# Fitting a nanobody to a DUF4258 domain-containing protein

The nanobody in this run covered a largely helical surface of a DUF4258 domain-containing protein, where a positively charged stretch adjoined a hydrophobic patch. All structures and binding effects described here were computed, not measured, and may be mistaken.

Target sequence: MPRLTKHSITRLEQRCGVSKKNAPTVAKRAFKRGITHAETHGNLHRFLDTLYLSQKKGTNMRIYGNAVYVFKEDVLITVINIPKNLMEDVKELKKMKGIS

Starting nanobody: QVQLVESGGGLVQAGGSLRLSCAASRSLSDFFEIGWYRQAPGKQRELVADINILGYINYADSVKGRFTIARDNAKNTAYLQMNSLKPEDTAVYYCNALRLKDLSGDLWGQGTQVTVSS

Predicted complex (target, then binder):
């Protein structure tokens, strides 16, 4: 089960509407079921590249819901909203992978 | 140290306009995203708008179509143009930035008061 920082709990609440009570469950689902960086392409991939290349090695990202969940090892370090302009790409990728 | 300094708040009548500025002490290219939150008395701080390093923009539904966020990279400044202001927009507005090199470390300005009278 991924661990959460105080910062990541705050961002989940402020950016995703996820209560502190529900944050561990949502983080676990993002870690297990989220779309990985390697599975993305096009402008969505380029968006994630910017996040990845700015960080030290060891970060893993998951697209889940409307956001990018940024993990380092088993710790959720932050959550970043996916711009609405890229949500079409997310929807198409979810459909292609059979995620409902 | 990186600093964010807000300006442009004030008192305005409903239907009026204000432009908030957030001047950064570093290049805006050092930030993955920069934007604005607001907090009304007795409420939680909420995202209003942000713009990321690639130019992608998010708006809160409550301000969409009335507020516009922009960057001026030459001046290291982000702007929030607020049109068609309503009393519900009354809040302290905070500049916020997420550093590109440290995604766990949000930066916050001190806040500027916006008051919209009927």
């Amino acid at each position: 089960m991924p661990r959460l920082t105080k910062h990541s709990i705050t961002r989940l609440e402020q950016r995703c509407g996820v209560s502190k009570k529900n944050a561990p469950t949502v983080a676990k689902r993002a870690f297990k079921r989220g779309i990985t960086h390697a599975e993305t392409h096009g402008n969505l991939h380029r968006f994630l590249d910017t996040l990845y290349l700015s960080q030290k090695k060891g970060t893993n990202m998951r697209i889940y819901g409307n956001a990018v969940y940024v993990f380092k090892e088993d710790v959720l370090i932050t959550v970043i909203n996916i711009p609405k302009n890229l949500m079409e790409d997310v929807k198409e990728l979810k459909k292609m992978k059979g995620i409902s | 140290q990186v600093q964010l300094v807000e300006s442009g708040g004030g008192l305005v009548q409903a239907g009026g306009s204000l432009r908030l500025s957030c001047a950064a002490s570093r290049s805006l290219s050092d930030f993955f995203e920069i934007g604005w939150y607001r907090q009304a008395p007795g409420k939680q701080r909420e995202l209003v708008a942000d713009i990321n390093i690639l130019g992608y923009i998010n708006y809160a539904d409550s301000v969409k179509g009335r507020f516009t966020i922009a960057r001026d990279n030459a001046k290291n400044t982000a702007y929030l143009q607020m049109n068609s202001l309503k009393p519900e927009d009354t809040a302290v507005y905070y500049c916020n930035a997420l550093r590109l090199k440290d995604l766990s470390g949000d930066l916050w300005g001190q806040g500027t008061q916006v008051t919209v009278s009927s």

Residues are numbered sequentially along each chain, without an antibody numbering scheme. The target's charged stretch included Arg11 and Arg15, near His7, and initially met the binder's Glu33, Asp50 and Asp106. The target's hydrophobic patch, around Phe47, Leu51, Ile80 and Pro83, met CDR1 and CDR2, while CDR3 reached toward the target's Ser54 and Gln55. Each trial was made from, and compared with, the best design so far, called the parent.

## Trial 1: L54F

L54F, in CDR2, was predicted to weaken binding. The binder's Leu54 had rested against the target's Phe47, and the variant could not be placed reliably on the target. Aromatic rings often pair well, but this larger, stiffer side chain may not have fitted the space. The parent was kept.

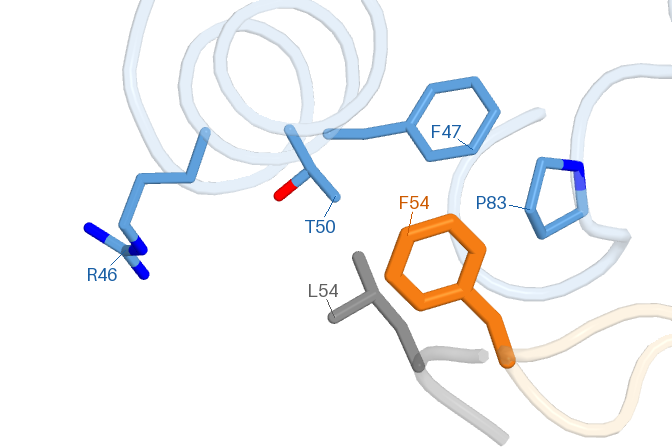
L54F beside the target's Arg46, Phe47, Thr50 and Pro83, with the old side chain gray, the new one orange and target residues blue. Dashes in these pictures mark polar contacts in a single prediction; a bond that most other predictions lack is treated as absent in the text.

## Trial 2: Y56E

The calculation strongly disfavored Y56E, also in CDR2. The binder's Tyr56 had lain across the target's Phe47, Pro83, Asn85 and Leu86. Glutamate yielded no dependable model of the complex, plausibly because it replaced a broad ring with a charge that is costly to bury on a mostly nonpolar surface. Tyr56 stayed.

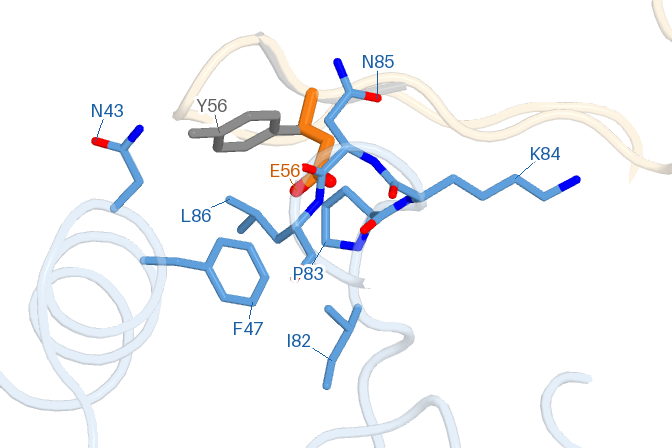
Y56E, laid onto the parent's pose, near the target's Phe47, Pro83, Asn85 and Leu86.

## Trial 3: N52T and D102T

Together, N52T and D102T gave a predicted gain. In CDR2, Asn52 had only grazed the target's Phe47 and Pro83, whereas Thr52 settled against Phe47, perhaps helped by its methyl group. In CDR3, position 102 remained at the fringe of the target's Gln55, but the neighboring Lys101 gained a backbone hydrogen bond to that residue. Neither substitution was tested alone, so the credit could not be divided. Both were carried forward.

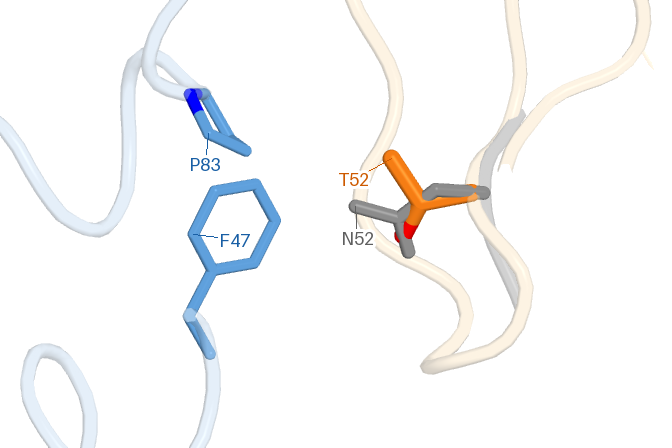
N52T beside the target's Phe47 and Pro83.

## Trial 4: S104Q

S104Q, in CDR3, left predicted binding about the same. The binder's Ser104 had hardly reached the target's His7, and the longer glutamine extended to Ile77 on a target strand. The added contact brought no clear benefit, and the parent stood.

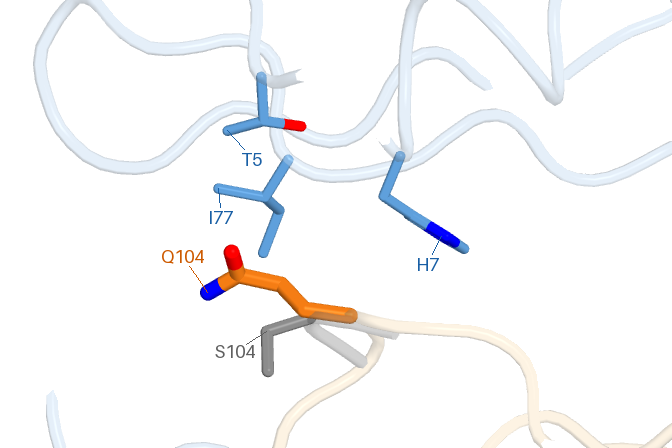
S104Q near the target's Thr5, His7 and Ile77.

## Trial 5: G105R and D106E

The CDR3 pair G105R and D106E made little difference to predicted binding. Arg105, like the glycine before it, only brushed the target's His7. Glu106 preserved the aspartate's contact with His7 and salt bridge to the target's Arg11, and also leaned against that arginine. Elsewhere, the binder's Leu103 gained a backbone hydrogen bond to His7, while Leu98 left the target's Ile80 and Lys101 lost its bond to Gln55. These changes may have cancelled out. Neither substitution was kept.

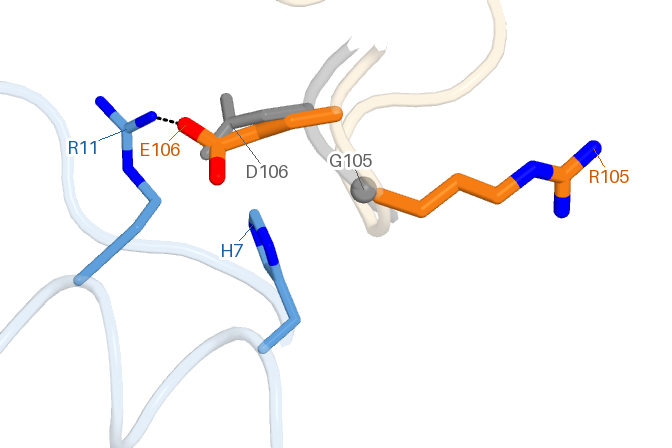
G105R and D106E beside the target's His7 and Arg11.

## Trial 6: D50G and I53L

With D50G and I53L in CDR2, the nanobody was predicted to bind far worse. The binder's Asp50 had formed a salt bridge with the target's Arg15, while Ile53 had scarcely met the target's Thr50. The variant's position on the target was uncertain. Losing the charge and loosening the backbone with glycine could explain the result, but a role for Leu53 could not be excluded. The parent remained.

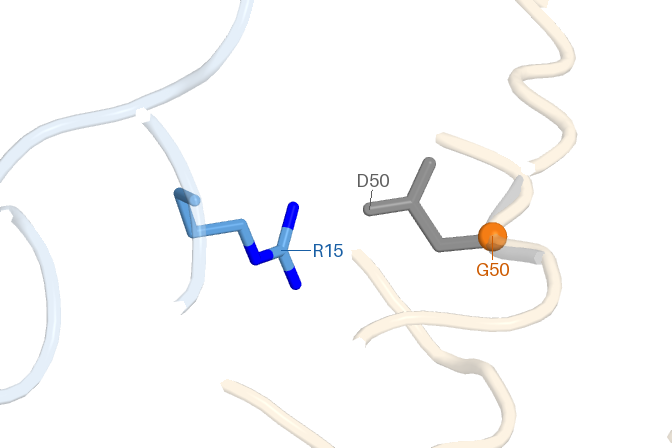
D50G, laid onto the parent's pose, opposite the target's Arg15.

## Trial 7: T52M and S104Q

Combining T52M with S104Q was predicted to strengthen binding. Where Thr52 had engaged the target's Phe47, the longer, flexible methionine spanned Phe47 and Pro83. Gln104 again reached the target's Ile77. Nearby contacts shifted too: the binder's Ile53 moved against the target's Phe47 and Thr50, while Phe32 left Thr50, Leu54 left Phe47 and Leu98 left Ile80.

Since S104Q alone had been neutral in this same parent, methionine probably made the difference, although it may have needed the glutamine. Both entered the new parent.

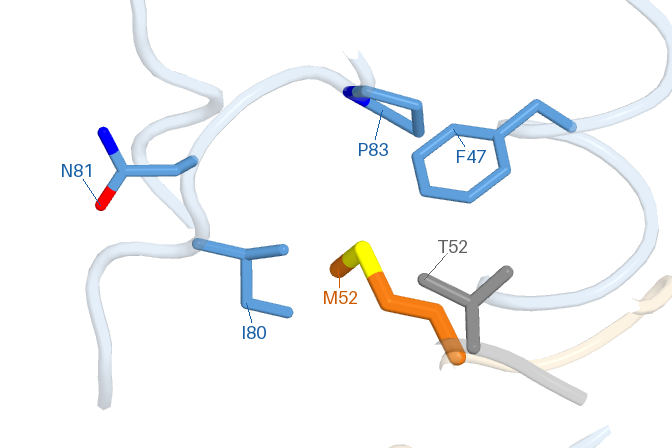
T52M among the target's Phe47, Ile80, Asn81 and Pro83.

## Trial 8: F32L

F32L, in CDR1, produced a large predicted gain. The binder's Phe32 had touched the target's Phe47, Leu51 and Ile80, and leucine retained only Ile80. The new contacts appeared in CDR3, where Leu103 met the target's Ile77 and Gln104 formed hydrogen bonds to Thr5 and the backbone of Ile77. The smaller side chain may have let the whole nanobody seat more comfortably, a reminder that a substitution can act far from its own position. Leu32 was carried forward.

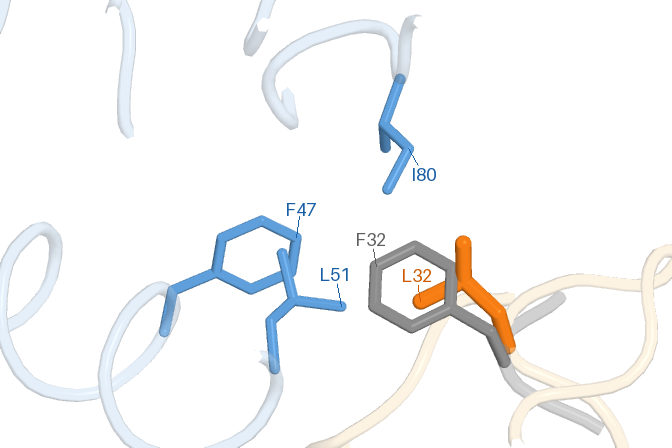
F32L beside the target's Phe47, Leu51 and Ile80.

## Trial 9: L98E and D106E

L98E and D106E, both in CDR3, were predicted to weaken binding sharply. The binder's Leu98 had sat against the target's His7, and Glu98 instead formed salt bridges with Arg11 and Arg15. Asp106 had bridged those same arginines, but Glu106 held only Arg11. The binder's Glu33 also lost Arg11, and its framework Tyr37 lost its hydrogen bond and packing with Arg15. The new acid seemed to displace existing partners. The pair was discarded.

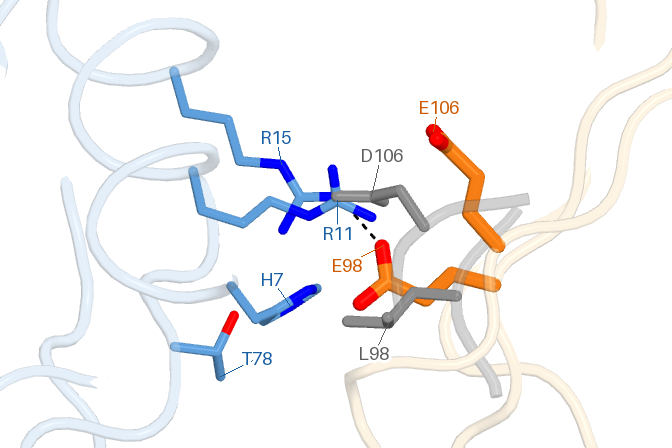
L98E and D106E near the target's His7, Arg11, Arg15 and Thr78.

## Trial 10: K101Y and D106E

A large predicted loss followed K101Y with D106E. In the parent's CDR3, Lys101 made only glancing contact with the target's Gln55, while Asp106 paired with Arg11 and Arg15. No trustworthy arrangement emerged for the variant, so this trial could not separate the effect of the new ring from that of the longer acid. Neither was adopted.

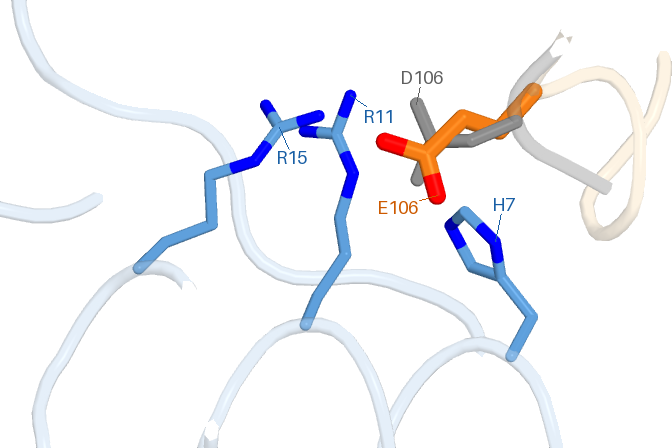
D106E, laid onto the parent's pose, near the target's His7, Arg11 and Arg15.

## Trial 11: L98E

On its own, L98E was disfavored by the calculation. Glu98 again traded leucine's contact with the target's His7 for salt bridges to Arg11 and Arg15, and the binder's Leu103 picked up the target's Ile80. As in trial 9, the binder's Glu33 lost Arg11 and Tyr37 lost Arg15, which tied those losses to this substitution. The arginines were apparently already well served, leaving an extra acid to compete for them. Leu98 stayed.

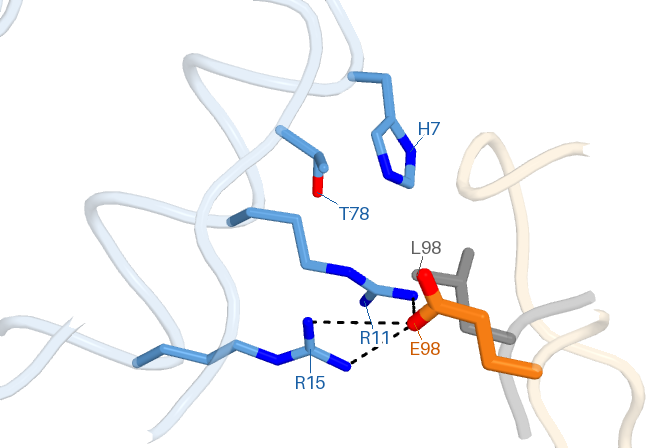
L98E near the target's His7, Arg11, Arg15 and Thr78.

## Trial 12: K101Y

The variant carrying only K101Y was predicted to bind much worse and could not be positioned with confidence. The slight contact between the binder's Lys101 and the target's Gln55 did not explain so large an effect. Lysine may have mattered to the shape or charge balance of CDR3, and it was retained.

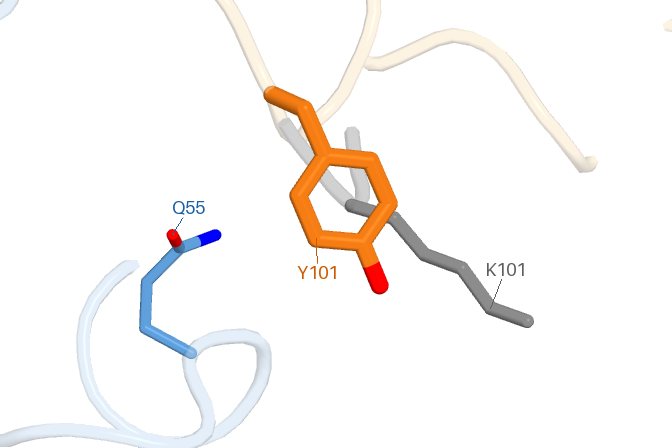
K101Y, laid onto the parent's pose, beside the target's Gln55.

## Trial 13: D106E

D106E alone caused a large predicted loss. The binder's Asp106 had linked the target's Arg11 and Arg15, and glutamate gave no reliable complex despite having the same charge. The substitution had been tolerated in trial 5, but there it came with G105R, in a parent whose aspartate bridged only Arg11. The later arrangement may have depended more on aspartate's shorter reach. The parent was unchanged.

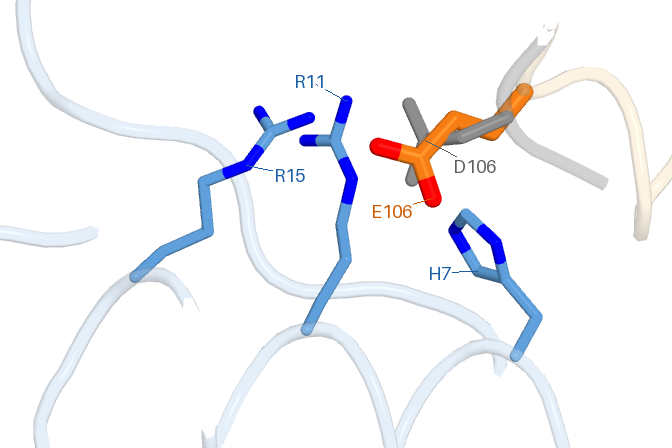
D106E, laid onto the parent's pose, facing the target's His7, Arg11 and Arg15.

## Trial 14: K101F and D106Y

K101F together with D106Y was heavily disfavored by the calculation, which found no convincing placement. The binder's Lys101, at the edge of the target's Gln55, again became aromatic, and tyrosine removed the charge that had paired position 106 with the target's Arg11 and Arg15. Given the earlier trials, either change could have been responsible. Both were dropped.

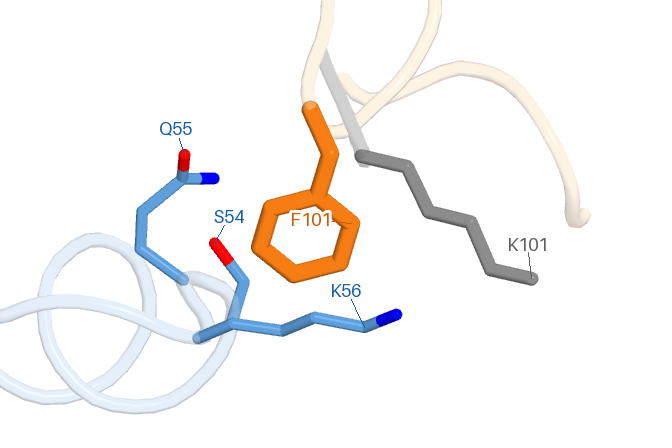
K101F, laid onto the parent's pose, near the target's Ser54, Gln55 and Lys56.

## Trial 15: D106Q

D106Q was predicted to weaken binding greatly. Neutral glutamine lay against the target's His7 and Arg11 and hydrogen-bonded to Gln14, but gave up aspartate's salt bridges to Arg11 and Arg15. The binder's Tyr37 no longer nestled against Arg15, and Gln104 lost its hydrogen bonds to the target's Thr5 and Ile77. The binder's Asp50 regained Arg15 and Leu54 regained Phe47, apparently without compensating. Along with the glutamate results, this suggested that both charge and length mattered in this parent, which kept Asp106.

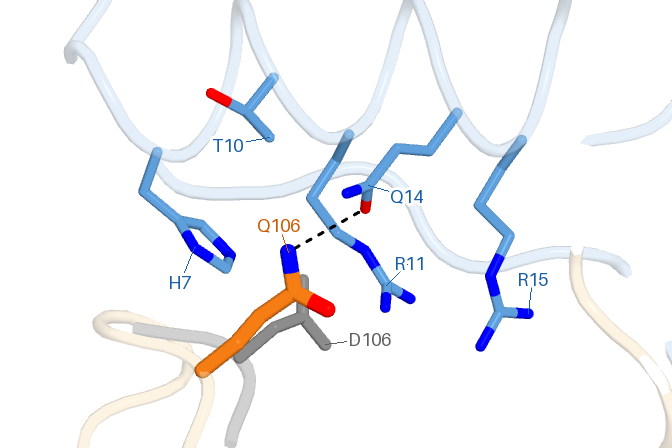
D106Q among the target's His7, Thr10, Arg11, Gln14 and Arg15.

## Trial 16: L100M and Q104F

With L100M and Q104F in CDR3, the nanobody was predicted to bind worse. Met100 preserved leucine's contact with the target's Ser54 and backbone hydrogen bond to Gln55. Phe104 only skimmed the target's His7 and Ile77, losing glutamine's close fit and its hydrogen bonds to Thr5 and the Ile77 backbone. That made position 104 the likelier cause, though neither substitution was isolated. The parent was retained.

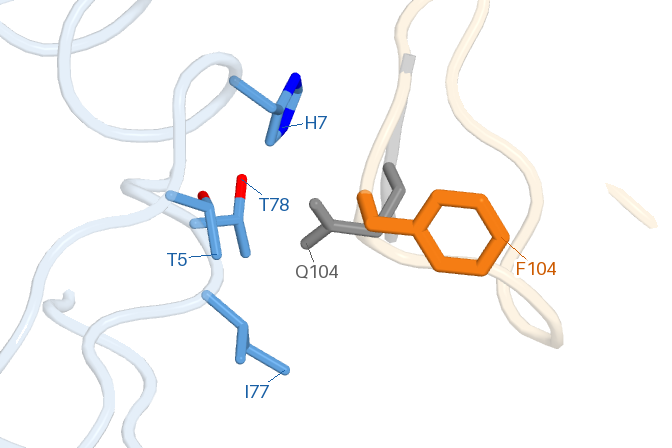
Q104F near the target's Thr5, His7, Ile77 and Thr78.

## The resulting design

The best design came from trial 8 and differed from the start by F32L, N52M, D102T and S104Q. It was predicted to bind far better than the starting nanobody, with a confidently modelled interface.

Final nanobody: QVQLVESGGGLVQAGGSLRLSCAASRSLSDFLEIGWYRQAPGKQRELVADIMILGYINYADSVKGRFTIARDNAKNTAYLQMNSLKPEDTAVYYCNALRLKTLQGDLWGQGTQVTVSS

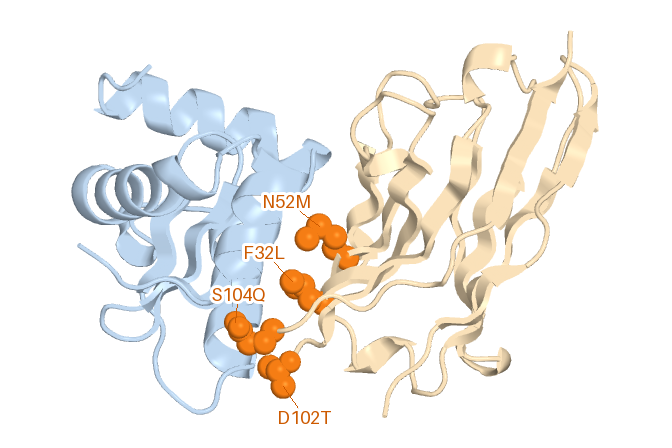
The whole final complex, with the target pale blue, the binder pale orange and side chains that differ from the start as orange spheres.

## What this target wants from a binder

On the hydrophobic patch, the predictions favored nonpolar side chains of suitable size. The binder's Tyr56 covered the target's Phe47, Pro83 and Leu86, with Met52 and Ile53 also against Phe47. Leucine was preferred to phenylalanine at binder positions 32 and 54, so extra bulk was no sure route to a better fit.

At the target's Arg11 and Arg15, the favored arrangement used the binder's Glu33 and short, acidic Asp106, with Tyr37 and Asn96 hydrogen-bonding to Arg15. Beside it, the binder's Leu98 rested on the target's His7, and polar Gln104 bonded to Thr5 and the Ile77 backbone.

The predictions argued against an acid at binder positions 56 or 98, an aromatic replacement for Lys101, and lengthening or neutralizing Asp106 in the final design. Glycine at 50 and phenylalanine at 104 were also suspect, though each was tried only alongside another substitution. Overall, the calculation favored a well-fitted hydrophobic surface that left the arginines' existing partners in place.